The target is a DjlA N-terminal domain-containing co-chaperone protein from Litorimonas cladophorae: MKNADTDNVMRAVAHILAVTVLLDRRQKDQEMIEFCHSVMTINQRLRPGVILPRKTILSWYEAEREKIAIALANDTDDTFKTQALEKIRDPELRRSVLASIFAICICDYEFQDEEAAFIKIALNIWKSGMPSLDEMTLIAG

The starting binder is a nanobody, numbered sequentially along its chain: EVQLVESGGGLVQAGESLRLSCAASGSVSHFAFQGWYRQPPGKQREGVAAIFRLGFKFYAESVKGRFAISKANAKNTVYLQMNSLRPEDTAVYYCKVLFGGDYYWGQGTQVTVSS

Predicted complex (target, then binder):
Amino acid sequence: MKNADTDNVMRAVAHILAVTVLLDRRQKDQEMIEFCHSVMTINQRLRPGVILPRKTILSWYEAEREKIAIALANDTDDTFKTQALEKIRDPELRRSVLASIFAICICDYEFQDEEAAFIKIALNIWKSGMPSLDEMTLIAG
Amino acid sequence: EVQLVESGGGLVQAGESLRLSCAASGSVSHFAFQGWYRQPPGKQREGVAAIFRLGFKFYAESVKGRFAISKANAKNTVYLQMNSLRPEDTAVYYCKVLFGGDYYWGQGTQVTVSS
Repeated sequence: MKNADTDNVMRAVAHILAVTVLLDRRQKDQEMIEFCHSVMTINQRLRPGVILPRKTILSWYEAEREKIAIALANDTDDTFKTQALEKIRDPELRRSVLASIFAICICDYEFQDEEAAFIKIALNIWKSGMPSLDEMTLIAG
Repeated sequence: EVQLVESGGGLVQAGESLRLSCAASGSVSHFAFQGWYRQPPGKQREGVAAIFRLGFKFYAESVKGRFAISKANAKNTVYLQMNSLRPEDTAVYYCKVLFGGDYYWGQGTQVTVSS
């Protein structure tokens, strides 16, 4: 896979994880830390040896956050969320992204209903099995 | 703040079943996360099963199909049903919850599976 192709895949991943962060209206620092960690972790697995700096991820998020928030506010039929999820086709990547969605959702003491609904949409579209507990570094042990 | 008490451990033969319980103290009843962990003799603690507030469940690969996690919110209790037990399941089993931004652990219950 060429670097340009994997850049597009990483943008799709970051987009899905940003949706997850923005579904929680409480603007949590811990979710941003977990968001960046998840994007960096998936990048390392997809592109070993390619550096994706945390600052680059944060700059992208700040540039995109308002647009995503507006799209989510208008997403009454789940079309926006569904289209975002459909950009990921690889089954192994889908499982990694799902594990990251869960990690973001639980990094504080509350699990939001909107986040749970998003996970249910992902499970329906992706038809992936649940990640193993071992894949969930925040809760693995 | 949150105290957890595990129960249901013991000595069993390979192939038998056990059900572990973890009761949480106090008036708290809605955890974002509840899980079971185990520490085999001479090894590091490892995750076994987890359940999230809205019923999402996760398992370690080594226990999928044999163990089942569940909860009774009215009793503030999480359970681990362990079927088809093997000697390698021998460990101290711990309950873990996430509440108020912090993780809390129980004291542990011993499970010993003889061949």

The site combines a hydrophobic surface around the target's F102, I106, F111, M130 and I139 with acidic residues such as E110 and D113. The binder's CDR2 covers much of it, CDR1 and CDR3 reach the target's Y109, and the framework meets its C-terminus. All structures and outcomes here are computed, and none comes from an experiment.

The first trial is F58S, in CDR2, where the phenylalanine rests on the target's F102, M130, P131, L133 and M136. Predicted binding is essentially unchanged, so the starting design remains the running best. Serine hydrogen-bonds to the backbone of P131 and L133, while the binder's F52 and Y103 gain packing on the target's M136 and Y109, respectively. These gains may offset the lost ring.

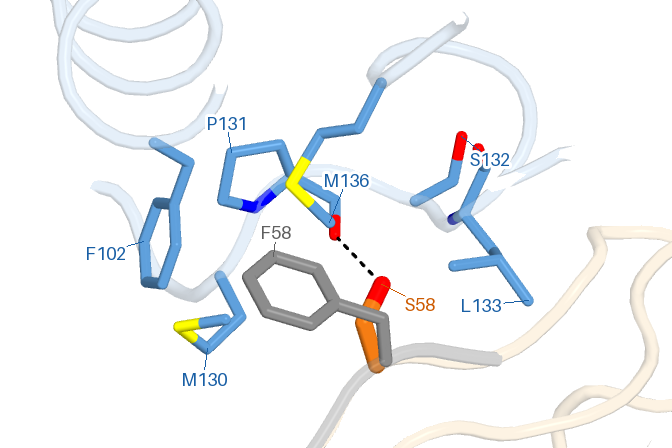
F58S beside the target's F102, M130, P131, L133 and M136, with the old side chain gray, the new one orange and target residues blue. Each close-up shows one of several predicted models, with close polar atoms joined by dashes; the text follows the consensus of the predictions, so the two can differ.

F56Y+F58L pairs a different replacement of F58 with one at F56, a CDR2 residue lying against the target's F102, F111, A116, I119, K120, L123 and M130. The pair is predicted to impair binding severely, and the model cannot place the binder reliably. Burying a tyrosine hydroxyl could be costly, but neither replacement is tested alone.

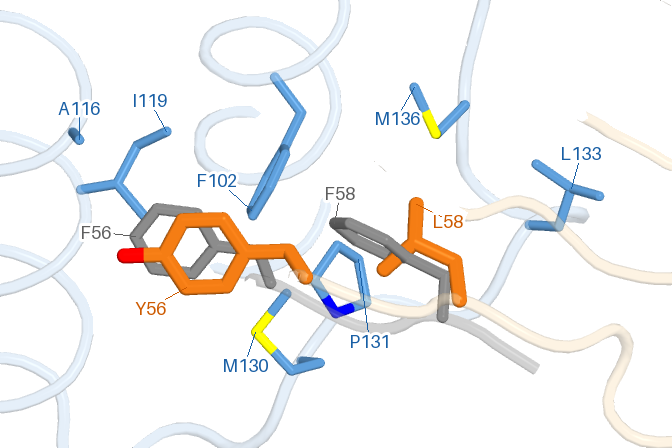
F56Y+F58L near the target's F102, I119, M130 and L133.

F58A trims the ring that lies on the target's M130, L133 and their neighbors to a methyl group. This is predicted to improve binding and becomes the running best. Alanine touches L133 and M136, and the binder's F52 and Y103 gain the same contacts as with serine. Less bulk may let the binder settle, with a nonpolar group suiting this patch better than a hydroxyl.

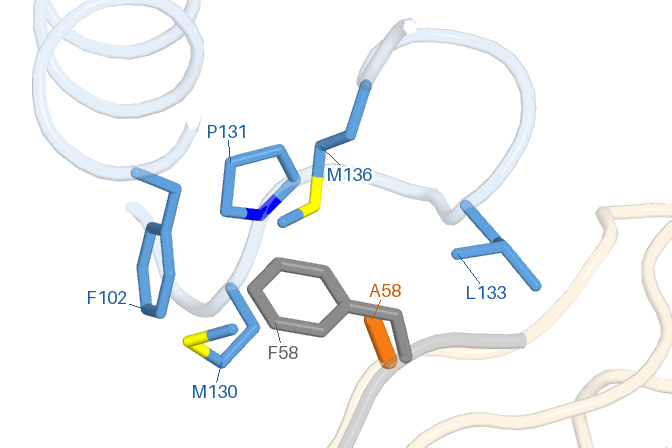
F58A with the target's F102, M130, L133 and M136.

R53E alters a CDR2 arginine that forms a salt bridge with the target's D113, packs on F111 and hydrogen-bonds to its backbone. The replacement is predicted to impair binding and is dropped. Glutamate keeps the F111 contacts but loses the salt bridge, and the binder shifts, drawing its L54 and Y103 off the target's A116 and Y109. A negative charge probably sits poorly near D113.

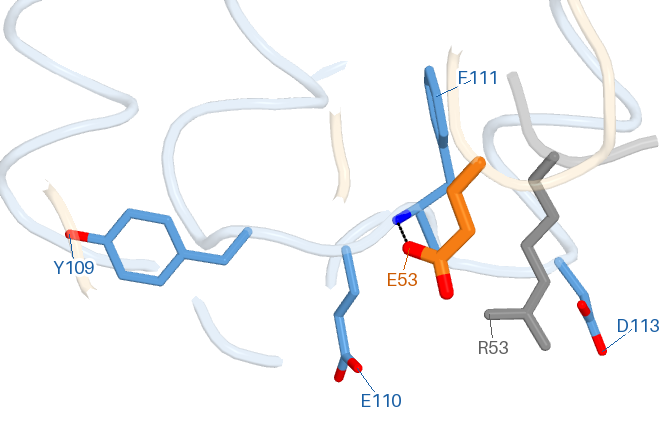
R53E with the target's E110, F111 and D113.

R53K puts lysine in place of the same partner of the target's F111 and D113. Predicted binding holds steady, and arginine stays. Lysine preserves the packing, hydrogen bond and salt bridge, which suggests that positive charge matters more than the group carrying it.

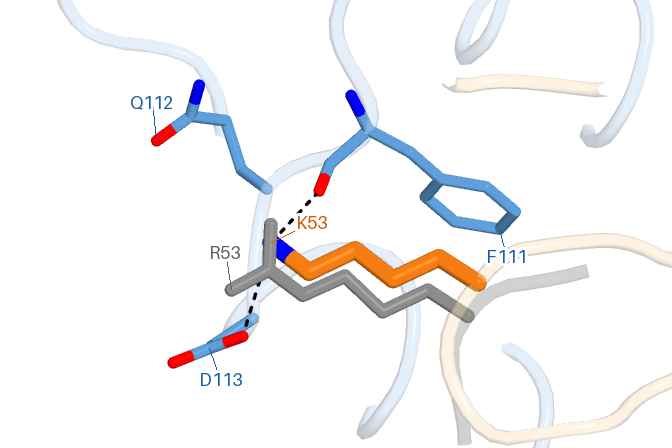
R53K with the target's F111, Q112 and D113.

F52W enlarges a CDR2 ring that contacts the target's F102, I106, F111 and M136. Binding is predicted to suffer, so phenylalanine is retained. Tryptophan reaches I139 but leaves I106, and the binder's R53 stops packing on the target's F111. The larger ring seems to disturb the local fit.

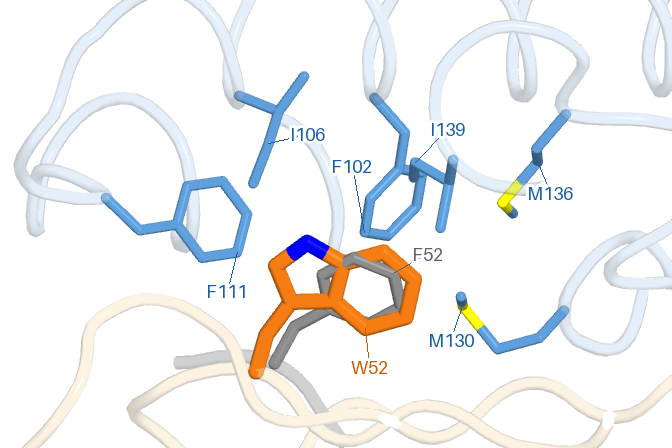
F52W among the target's F102, I106, F111, M136 and I139.

In CDR1, A32K lengthens a residue that now touches the target's E110 and F111. The prediction barely moves, and alanine remains. Lysine packs on E110 without forming a salt bridge and loses F111, so its charge apparently brings no net gain.

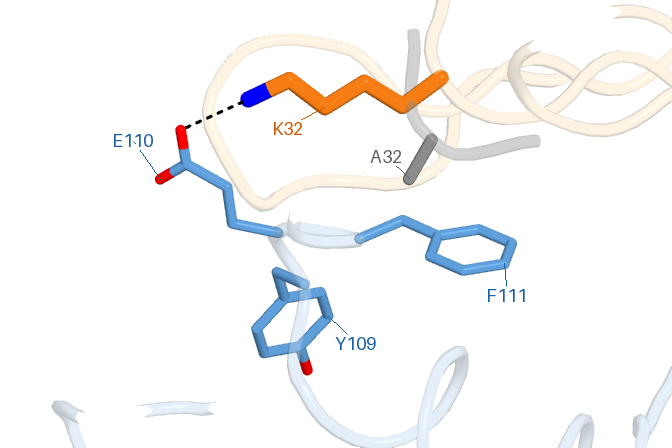
A32K with the target's Y109, E110 and F111.

G101P replaces a CDR3 glycine that only grazes the target's D108 and Y109. It is predicted to make little difference and is not kept. Proline packs on Y109 while the binder's Y103 loses that contact, plausibly an even trade.

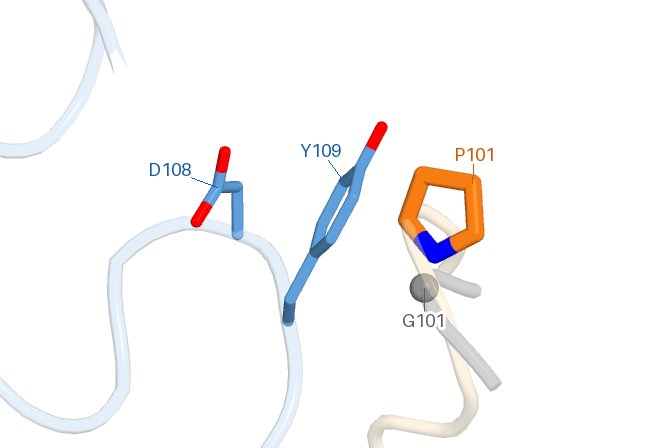
G101P with the target's D108 and Y109.

Y103H changes the CDR3 tyrosine that leans on the target's Y109. Predicted binding is about the same, leaving the running best in place. Histidine keeps the packing and adds a hydrogen bond to Y109, and the binder's K64 touches the target's S132. The hydrogen bond may merely replace one made with water.

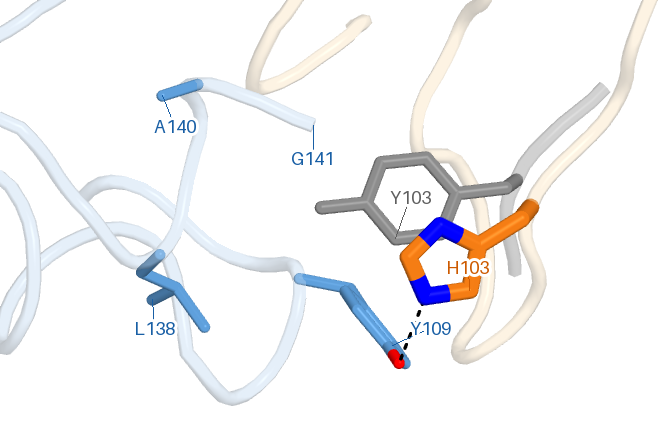
Y103H with the target's Y109, L138, A140 and G141.

Y103Q substitutes a flexible amide for that same ring beside the target's Y109. It is predicted to improve binding and joins F58A in the running best. Glutamine packs on Y109 as tyrosine does, so the contacts do not explain the gain.

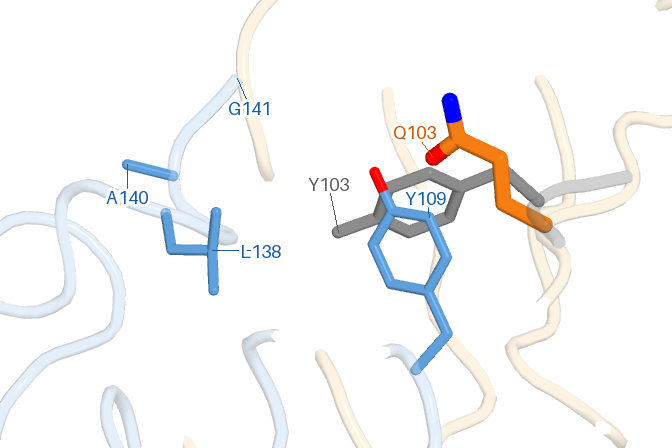
Y103Q with the target's Y109, L138, A140 and G141.

A32E returns to the CDR1 alanine against the target's E110 and F111. The change is predicted to impair binding and is discarded. Glutamate packs on F111 and hydrogen-bonds to its backbone, but leaves E110, and the binder's Q103 loses the target's Y109. Since lysine is tolerated here, repulsion from the acidic surroundings is a likelier cause than length.

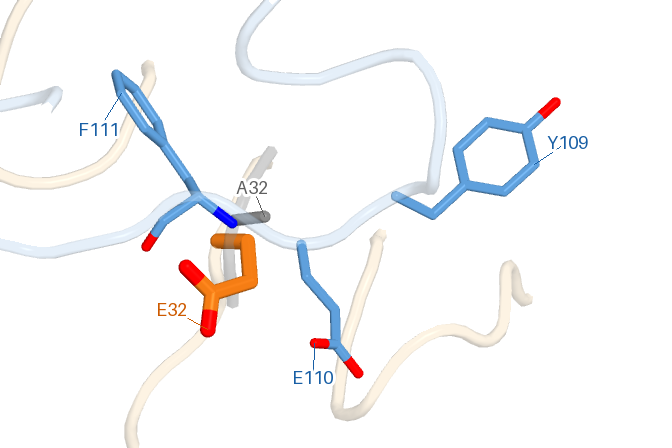
A32E with the target's Y109, E110 and F111.

F33D+A58P replaces a CDR1 phenylalanine on the target's I139 and the CDR2 alanine, which in the current model touches its L133. Together they are predicted to impair binding greatly, and neither is kept. Aspartate contacts F111, and proline contacts M130, L133 and M136. The binder's K64 gains the target's S132, but its A32, F52 and L98 lose E110, M136 and I106, respectively. Either a charge near hydrophobic residues or a constrained backbone could be responsible.

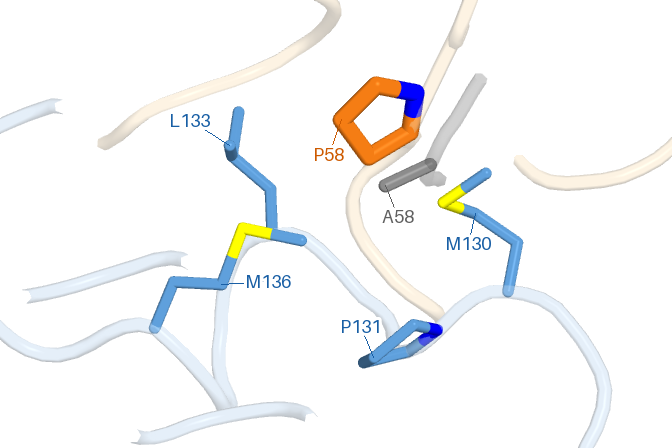
A58P with the target's M130, P131, L133 and M136.

F33L+F56I exchanges two rings for aliphatic side chains: F33 on the target's I139, and F56 on its F102, A116, I119, K120, L123 and M130. This pair is predicted to improve binding, and both enter the running best. Leucine only brushes I106 and I139, while isoleucine keeps all those F56 contacts except L123. The binder's L54 gains the target's A117 and a backbone hydrogen bond to K120, although F52 loses I106 and M136, and R53 loses its hydrogen bond to F111. CDR2 may sit better against the helix bearing K120, but neither replacement can be credited alone.

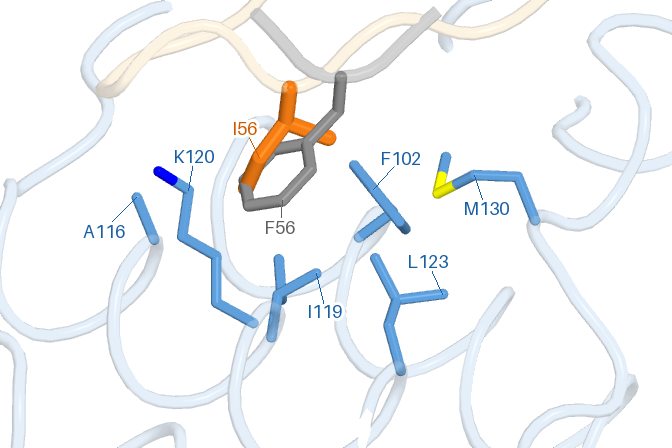
F56I among the target's F102, A116, I119, K120, L123 and M130.

F52G removes the side chain now packed on the target's F102, F111 and I139. Predicted binding falls sharply, with no dependable model of the complex, so phenylalanine stays. Glycine probably leaves a hydrophobic gap and loosens CDR2. Taken with F52W, this suggests a space well matched to phenylalanine.

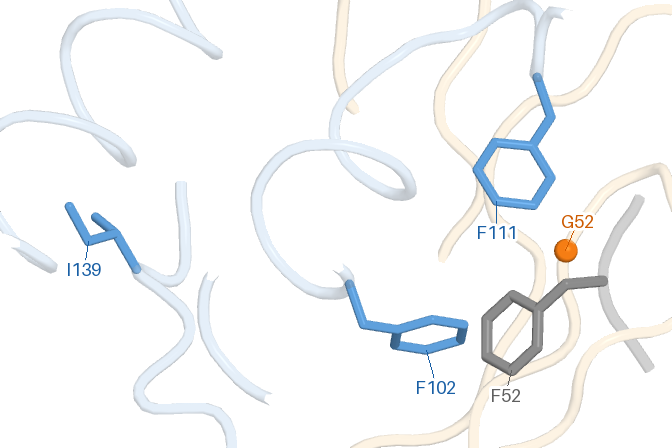
F52G with the target's F102, F111 and I139.

L54D changes a CDR2 leucine that lies along the target's D113, A116, A117 and K120. It is predicted to impair binding and is set aside. Aspartate retains A116 and the backbone hydrogen bond to K120, but sheds the other packing and brings its charge close to D113. Repulsion and lost nonpolar contact probably both contribute.

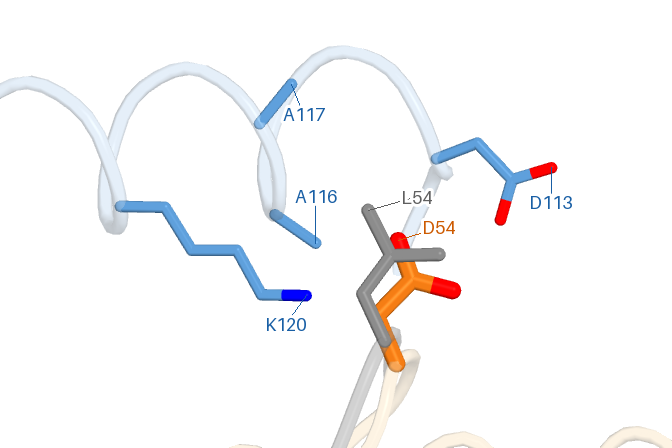
L54D with the target's D113, A116, A117 and K120.

L98M alters a CDR3 leucine resting on the target's I106 and Y109. No appreciable change in binding is predicted, and leucine is kept. Methionine makes the same contacts, suggesting that either hydrophobic chain fits.

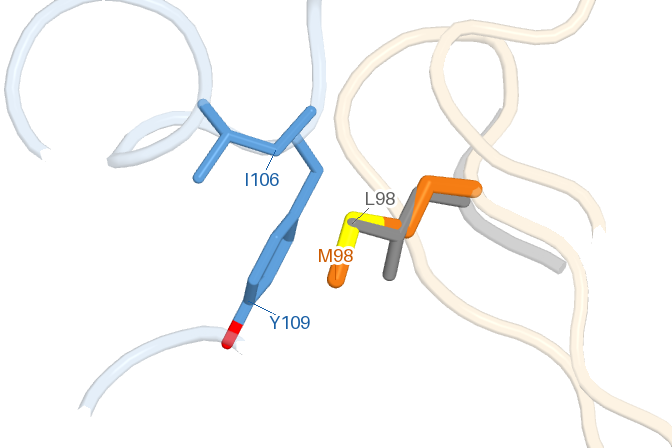
L98M with the target's I106 and Y109.

The best design overall carries F33L+F56I+A58 in its first two CDRs, the alanine coming from F58A, and Y103Q in CDR3. It has a confidently modelled interface and is predicted to bind far better than the start: EVQLVESGGGLVQAGESLRLSCAASGSVSHFALQGWYRQPPGKQREGVAAIFRLGIKAYAESVKGRFAISKANAKNTVYLQMNSLRPEDTAVYYCKVLFGGDQYWGQGTQVTVSS

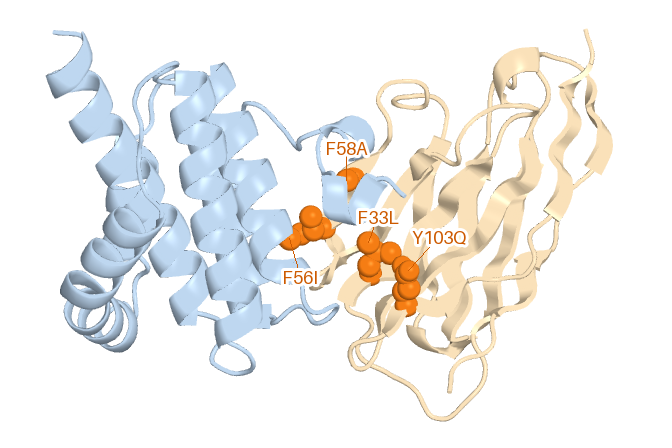
The whole final complex, with the target pale blue, the binder pale orange and side chains that differ from the start as orange spheres.

The predictions favor a binder whose CDR2 carries the interface with well-sized hydrophobic side chains. They favor phenylalanine at 52 against the target's F102 and F111, leucine at 54 along its A116 to K120, and alanine at 58 near its M130. Isoleucine at 56 is favored in company with leucine at 33. Position 53 suits arginine or lysine, paired with the target's D113. Around the target's Y109, leucine or methionine serves at binder position 98, and glutamine is preferred at 103. Hydrogen bonds from the binder's Y37, G47 and Y59 to the target backbone appear in both the starting and final models, though no trial tests them.

The predictions disfavor acidic side chains at binder positions 32, 53 and 54, near the target's E110 and D113, and either glycine or tryptophan at 52. They also weigh against F56Y+F58L and F33D+A58P, as pairs. On this surface, fit and compatible charge appear to count for more than extra bulk or an added hydrogen bond.